# Fitting a nanobody to Stage III sporulation protein AH

The surface covered by this nanobody, on Stage III sporulation protein AH from Bacillales, includes an exposed strand edge, neighboring hydrophobic side chains and several glutamates. All structures and binding effects described here are computed, not measured.

Target sequence: MIFIEKDPQGKVYEQLIDLAFDICDEFHLVVRKDLGSTRKLQPVLKELEGSLKVMKKTNEWTGTILVGGQKAKVYYYHTDDYAREVVKKTANSLHSWLQPDLPEDLSFLKKGKPWLVNIAHEEESYIVTESEYLIGKIKEIEGLEISMES

Starting nanobody: QVQLVESGGGSVQAGGSLRLSCAASGYTFSPKGVGWFRQAPGKEREGVAALNTGDGITYYADSVKGRFTVSLDNAKNTVYLQMNSLKPEDTALYYCAARERLSTYYGGLHLLGYWGQGTQVTVSA

Here is the predicted structure of the unmutated complex.
């Protein structure tokens, strides 16, 4: 497991997003009504509408389970080229994916398995891979601060 | 490295009580967030209780509110779940979770971190 120690920003963010889009077939965004108004979230949700696979109302998404009986709307998207450009232009950092300005917890999946887990509301992210090739590609991202679990 | 071991599960009749323990072993254990989740066969996982150790705020699933209490004893490196007035619907495999870097926030329990193998609770009518 590869822990991201500092919020990827600017070109580091863009390179990480590009790698995630190259590797993964799916990403999600989370909307919690209990965090207040969702009005600011609507523009990006509309821009991504054509890439949407499914929306699920659930108490759990990658890295998080809610306590208290509330559910969130978890939107799952194709990692298509249009969505890639929207995700890259919409934010300047990985941990910026937080309400009220943006949907929560941008995260990436490969064949239904978490690959880049972004728990933005806890300021924590990690990549799940044992591929030495992918670890090498991750290490090539200049400015990405990581630690490895042995 | 921290290891978590749940205990205190078992069989009890409805209306009974159980106290689950989750012992941490290894290096200094000072979590920012602790909690419990459960899963019954064929059902979604459910966050049961969470405690933010920084501000002391607790969160409970509506189904257990007023009956269950989560706590942490730092001196013993032990997370507890006191379960009172148990119902058959509480039957599940119970897991503890602990988080050393950041607290539980907005009533969420962080699933990345340390958790154990689980302890079975069976409540008969």

Numbering is sequential along each chain and follows no antibody scheme. The binder's third complementarity-determining region (CDR3) forms backbone hydrogen bonds with target G63, I65 and V67, while its framework residues E44 and R45 form salt bridges with target K71 and E60. The starting nanobody is the first lead. All replacements are in the binder, and lie in CDR3 unless noted.

## 1. T104S and L109N

T104 grazes target E122, while L109 packs against target I65 and pairs with its backbone. The double change is predicted to hurt binding, so the current lead stays. No reliable pose emerges. Polar asparagine may suit the hydrophobic contact poorly, though T104S could also contribute.

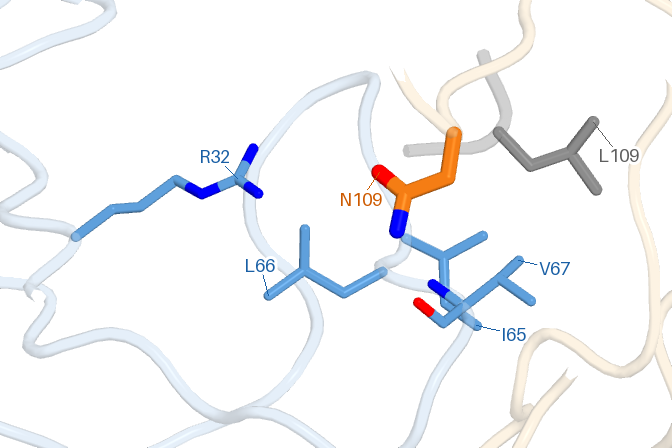
L109N, overlaid on the earlier pose, with the old side chain gray, the new one orange and target R32, I65, L66 and V67 blue. These views use one predicted model apiece and draw its polar contacts as dashes; the text goes by what most predictions agree on, which may be fewer bonds.

## 2. Y105L, G108E and L111Y

Y105 contacts target E122, G108 skims target I65 to V67, and L111 rests against target E60 and G63 to I65. Computationally, this mutant binds more favorably than the current lead and replaces it.

The pose shifts, and L105 makes no lasting contact. E108 forms a salt bridge with target R32 and a hydrogen bond with H121, while Y111 adds hydrogen bonds to target E60 and Y126. Either residue could account for the gain.

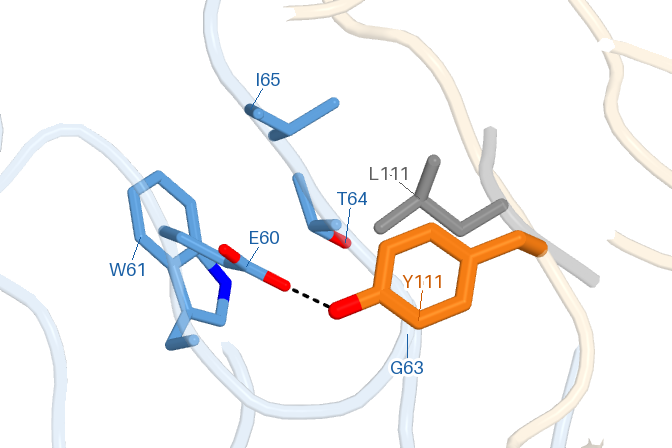
L111Y beside target E60, G63, T64 and I65.

## 3. R99G and S103N

R99 touches target F3 and pairs with E124, while S103 hydrogen-bonds to target E122. The mutant should bind about as well as the current lead, which is retained. N103 keeps the hydrogen bond, whereas G99 loses both contacts, suggesting that they are dispensable or offset by new packing elsewhere.

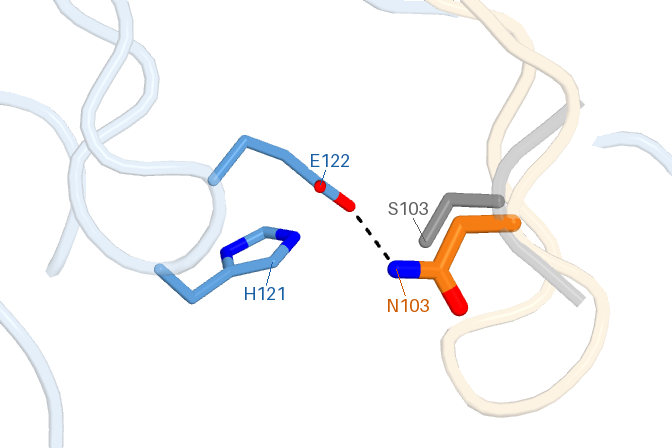
S103N beside target H121 and E122.

## 4. Y111M

Y111 hydrogen-bonds to target E60 and lies across G63, T64 and I65. With methionine here, the binder underperforms the current lead in the prediction, and tyrosine stays. M111 retains only the backbone bond to target G63 and packing against I65. A flexible chain probably covers this patch less well than a ring.

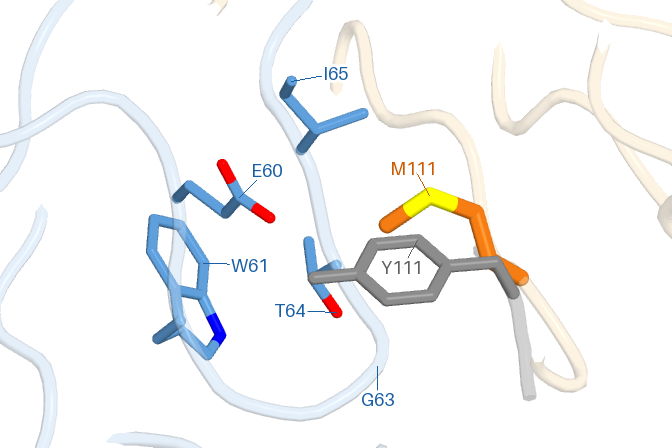
Y111M beside target E60, G63 and I65.

## 5. R101L, L109Y and L112D

R101 forms salt bridges with target E122 and E124, L109 contacts target I65 and V67, and L112 nestles against target M1, F3 and Y126. With these replacements included, the binder is expected to fall far behind the current lead and is set aside.

Y109 preserves leucine's contacts, but L101 loses the salt bridges and D112 scarcely reaches the target. Placing a carboxylate beside a hydrophobic patch is one plausible cost.

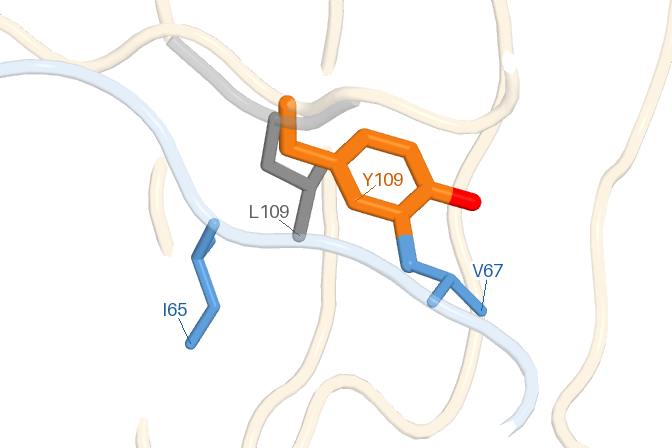
L109Y beside target I65 and V67.

## 6. G26S and E108F

G26, in CDR1, brushes target S150, while E108 engages target R32, T64 and H121. Modelling indicates greatly impaired binding, and neither replacement is kept. The pose is uncertain, but phenylalanine cannot form glutamate's salt bridge and may crowd the site, making it the likelier cause.

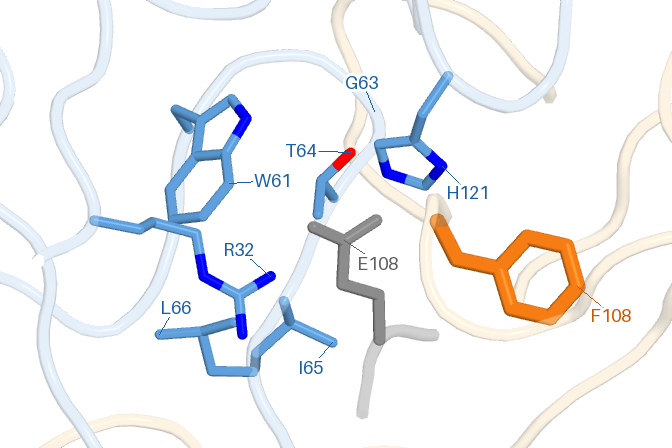
E108F, overlaid on the earlier pose, beside target R32, T64 and H121.

## 7. G107L and H110Q

G107 pairs with the backbone of target V67, and H110 sits against target T64, I119 and E122. The change is predicted to hurt binding severely and is dropped. No dependable pose is found. Leucine may disturb a backbone shape that glycine permits, or glutamine may pack less well than histidine's ring.

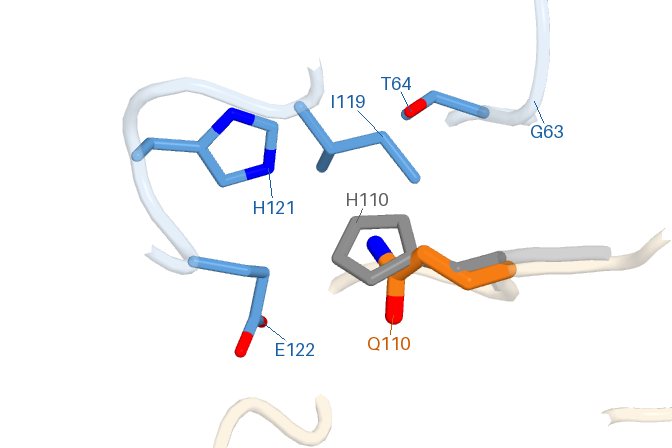
H110Q beside target T64, I119 and E122.

## 8. Y111Q

Y111 covers target G63 to I65 and hydrogen-bonds to E60. Computationally, the glutamine mutant binds far less favorably than the current lead, which stands. In a shifted pose, Q111 still bonds to target E60 but no longer packs against T64 or I65. Packing therefore seems more valuable here than that hydrogen bond.

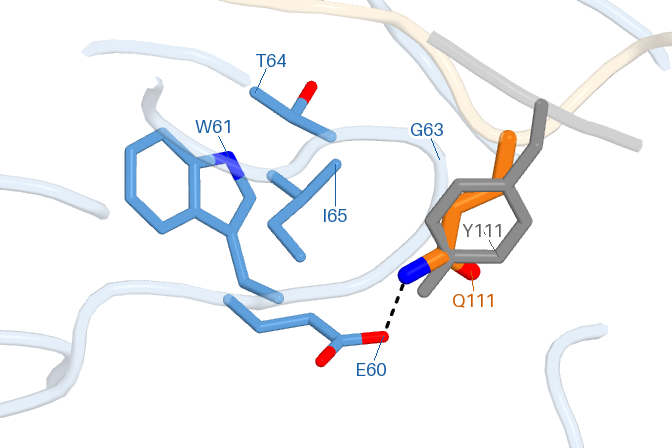
Y111Q beside target E60, T64 and I65.

## 9. R101D

R101 pairs its positive charge with target E122 and E124. The mutant is predicted to bind much more tightly and becomes the current lead. Yet D101 loses both salt bridges and puts a negative charge near target E124, which would ordinarily be unfavorable. The contacts do not explain this result.

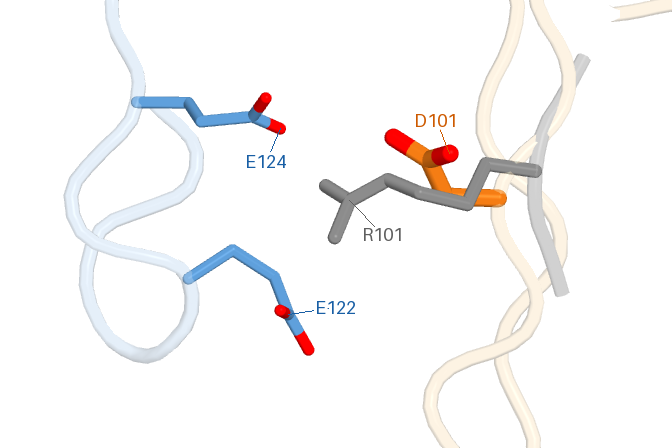
R101D beside target E122 and E124.

## 10. Y106K and L112N

Y106 makes a backbone hydrogen bond with target R32 and leans on L35 and H121, while L112 touches target M1 and Y126. This pair outperforms the current lead in the prediction, and both replacements are carried forward.

K106 preserves tyrosine's contacts, plausibly packing through its long hydrocarbon stem. N112 only grazes target M1, and binder L102 gains contact with target I119. The source of the improvement is unclear, but leucine at 112 appears unnecessary.

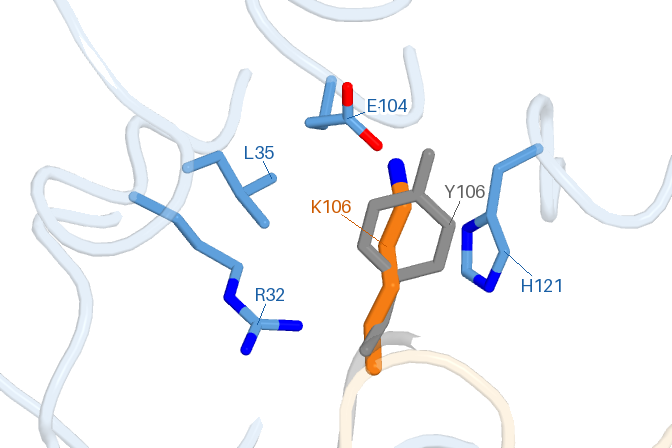
Y106K beside target R32, L35, E104 and H121.

## 11. Y59F, T104I and L109Y

Y59, in CDR2, touches target V67, T104 skims target E122, and L109 packs against target I65 and V67. With all three replacements, the binder is expected to trail the current lead, which stays.

F59 keeps its contact and I104 has no steady partner. Y109 holds the backbone bond but loses its packing. Tyrosine may fit less readily here, although it did pack in mutant 5 and is never tested alone.

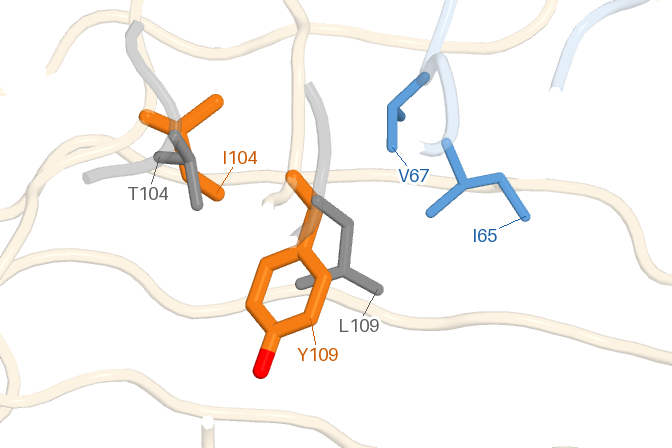
L109Y and T104I, shown with target I65 and V67.

## 12. A50M and L109A

A50, in CDR2, and L109 both touch target V67, and L109 also contacts target I65. Modelling gives sharply impaired binding, so the pair is discarded. Without a trustworthy pose, two explanations remain open: alanine may leave a gap, or methionine may overfill a small space.

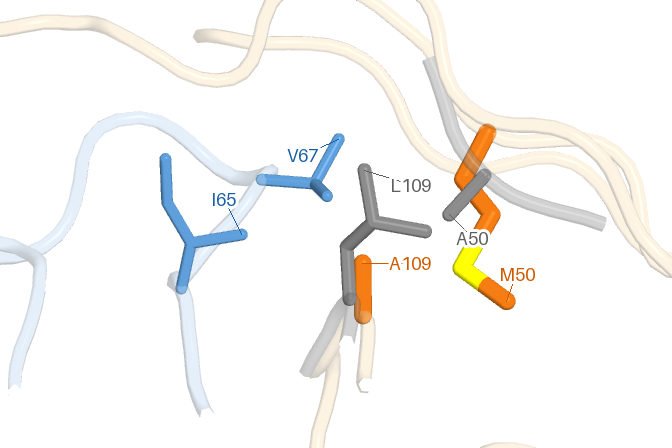
L109A and A50M, shown with target I65 and V67.

## 13. Y111F

Y111 hydrogen-bonds to target E60 and spreads over G63 to I65. Removing its hydroxyl is predicted to be neutral for binding, and the current lead keeps tyrosine. F111 loses contact with target E60 but preserves the rest. Together with the methionine and glutamine mutants, this points to the aromatic ring as the useful feature.

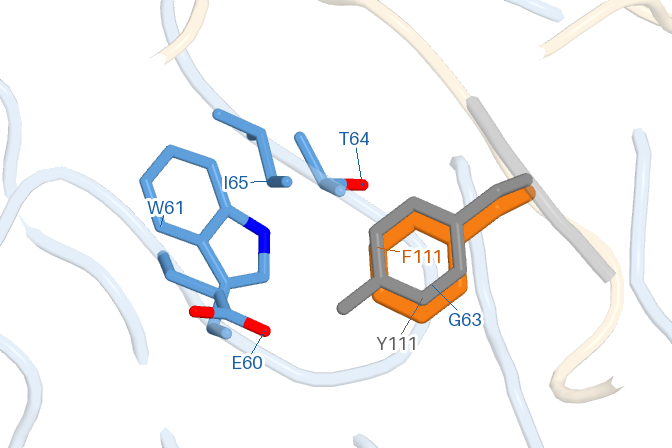
Y111F beside target E60, G63, T64 and I65.

## 14. Y59L, K106Y and Y111S

Y59 of CDR2 touches target V67, K106 contacts target R32, L35 and H121, and Y111 covers target E60 and G63 to I65. Computationally, this mutant compares very unfavorably with the current lead and is not kept. Its pose is unresolved. Losing the ring at 111 would fit the earlier results, though the other replacements may add to the cost.

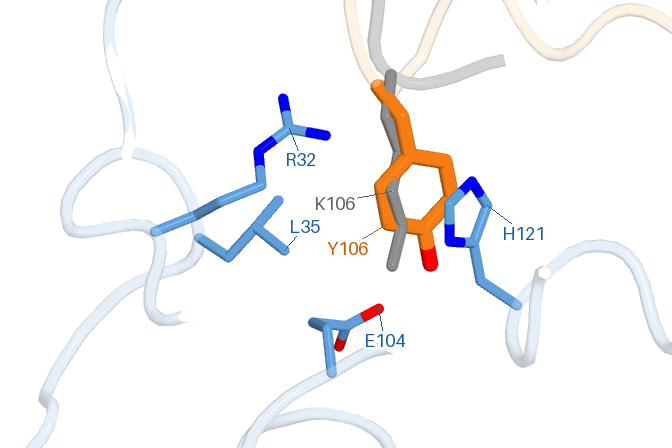
K106Y beside target R32, L35 and H121.

## 15. R99H, L109P and G113S

R99 rests on target Y126, L109 pairs with the backbone of target I65, and G113 brushes target M1. The mutant is expected to bind far less tightly than the current lead, which remains. No clear pose results. Proline lacks an amide hydrogen and restricts the backbone, so it probably disrupts strand pairing, but its effect is not isolated.

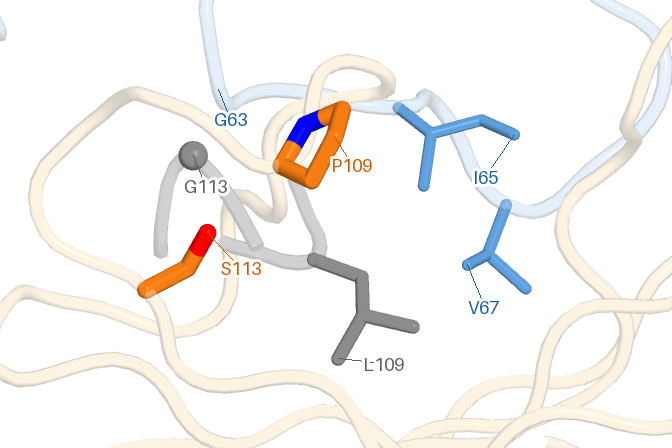
L109P and G113S, overlaid on the earlier pose, with target G63, I65 and V67.

## 16. D101R and Y114P

D101 touches target F3 and lies near the like charge of E124, while Y114 has no persistent contact. In the prediction, this pair outperforms the current lead and takes its place.

The restored R101 forms salt bridges with target E5, E124 and E149 and a hydrogen bond with S147. P114 makes no steady contact. Since removing arginine was favorable earlier, its value probably depends on the surrounding loop, which proline or the replacements from mutant 10 may reshape.

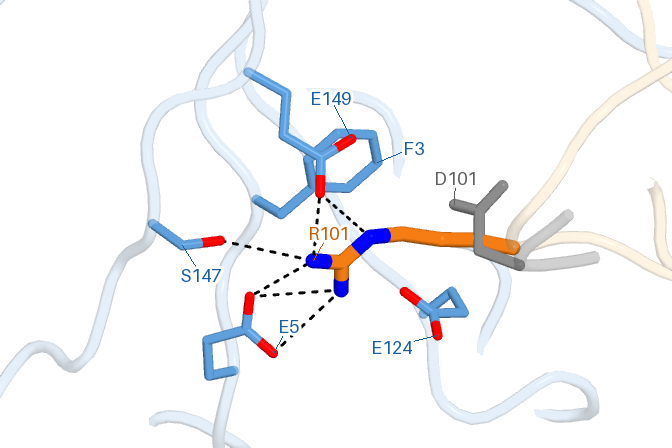
D101R beside target F3, E5, E124, S147 and E149.

## 17. R99K, L105P and N112Q

R99 hydrogen-bonds to target Y126, and N112 grazes target M1. L105 now packs against target H121 and E122, with a backbone hydrogen bond to the latter. Carrying these replacements, the binder is predicted to fall far short of the current lead and is set aside.

K99 gains salt bridges to target E122 and E124, and Q112 reaches target F3, E124 and Y126. However, P105 loses its contacts, and binder R101 gives up bonds to target E124 and S147. Distortion of the loop may outweigh the gains.

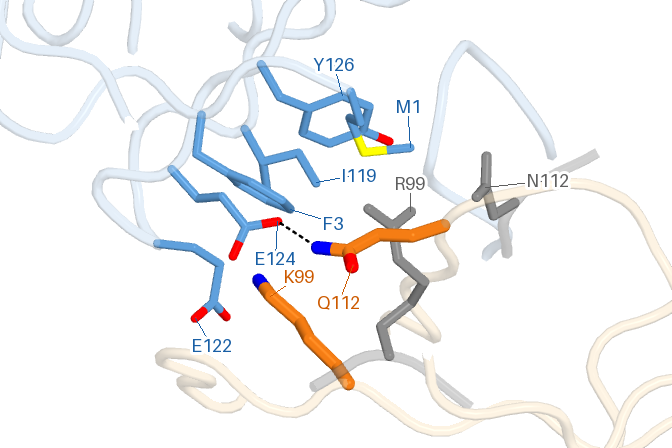
R99K and N112Q beside target F3, E122, E124 and Y126.

## 18. L102R and E108G

L102 lies against target I119, E122 and E124, while E108 engages target R32, T64 and H121. Modelling indicates strongly impaired binding, leaving the current lead in place. R102 trades its packing for a hydrogen bond to the backbone of target E122, and G108 merely skims the strand. Either the lost packing or the lost salt bridge could be responsible.

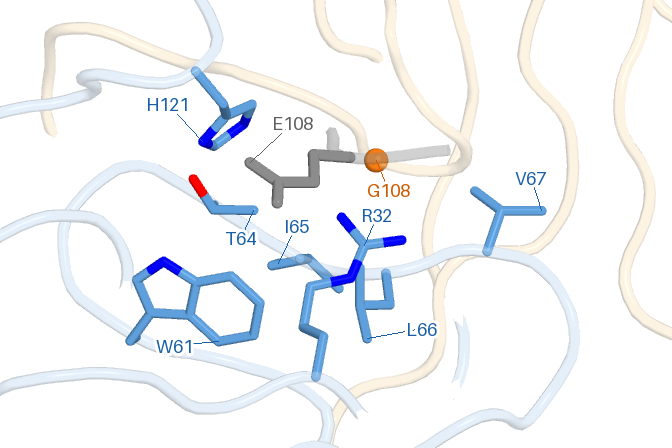
E108G beside target R32, T64 and H121.

## What the target favors

The best design is mutant 16, predicted to bind far better than the start. It carries Y105L, Y106K, G108E, L111Y, L112N and Y114P, with position 101 back at arginine.

Final nanobody: QVQLVESGGGSVQAGGSLRLSCAASGYTFSPKGVGWFRQAPGKEREGVAALNTGDGITYYADSVKGRFTVSLDNAKNTVYLQMNSLKPEDTALYYCAARERLSTLKGELHYNGPWGQGTQVTVSA

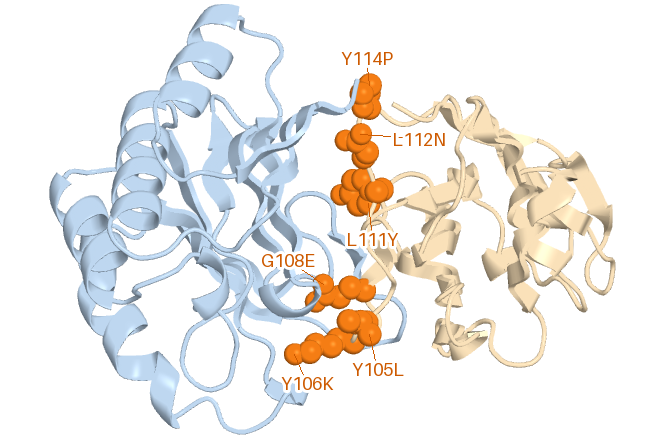
The final complex, with the target pale blue, the binder pale orange and side chains that differ from the start as orange spheres.

The predictions favor a CDR3 whose backbone at 107, 109 and 111 pairs with target V67, I65 and G63. The clearest side-chain preference is an aromatic ring at 111, where tyrosine and phenylalanine both serve. Evidence from combined replacements also supports glutamate at 108 facing target R32, leucine at 109 against target I65, and retaining binder L102, G107 and H110. R101 can engage the target's glutamate cluster, but its benefit appears to depend on context.

The predictions disfavor methionine or glutamine at 111 and, less certainly, proline at 105 or 109 and small or polar residues at 109. They suggest preserving the strand pairing and its packing first, since extra salt bridges do not reliably improve computed binding.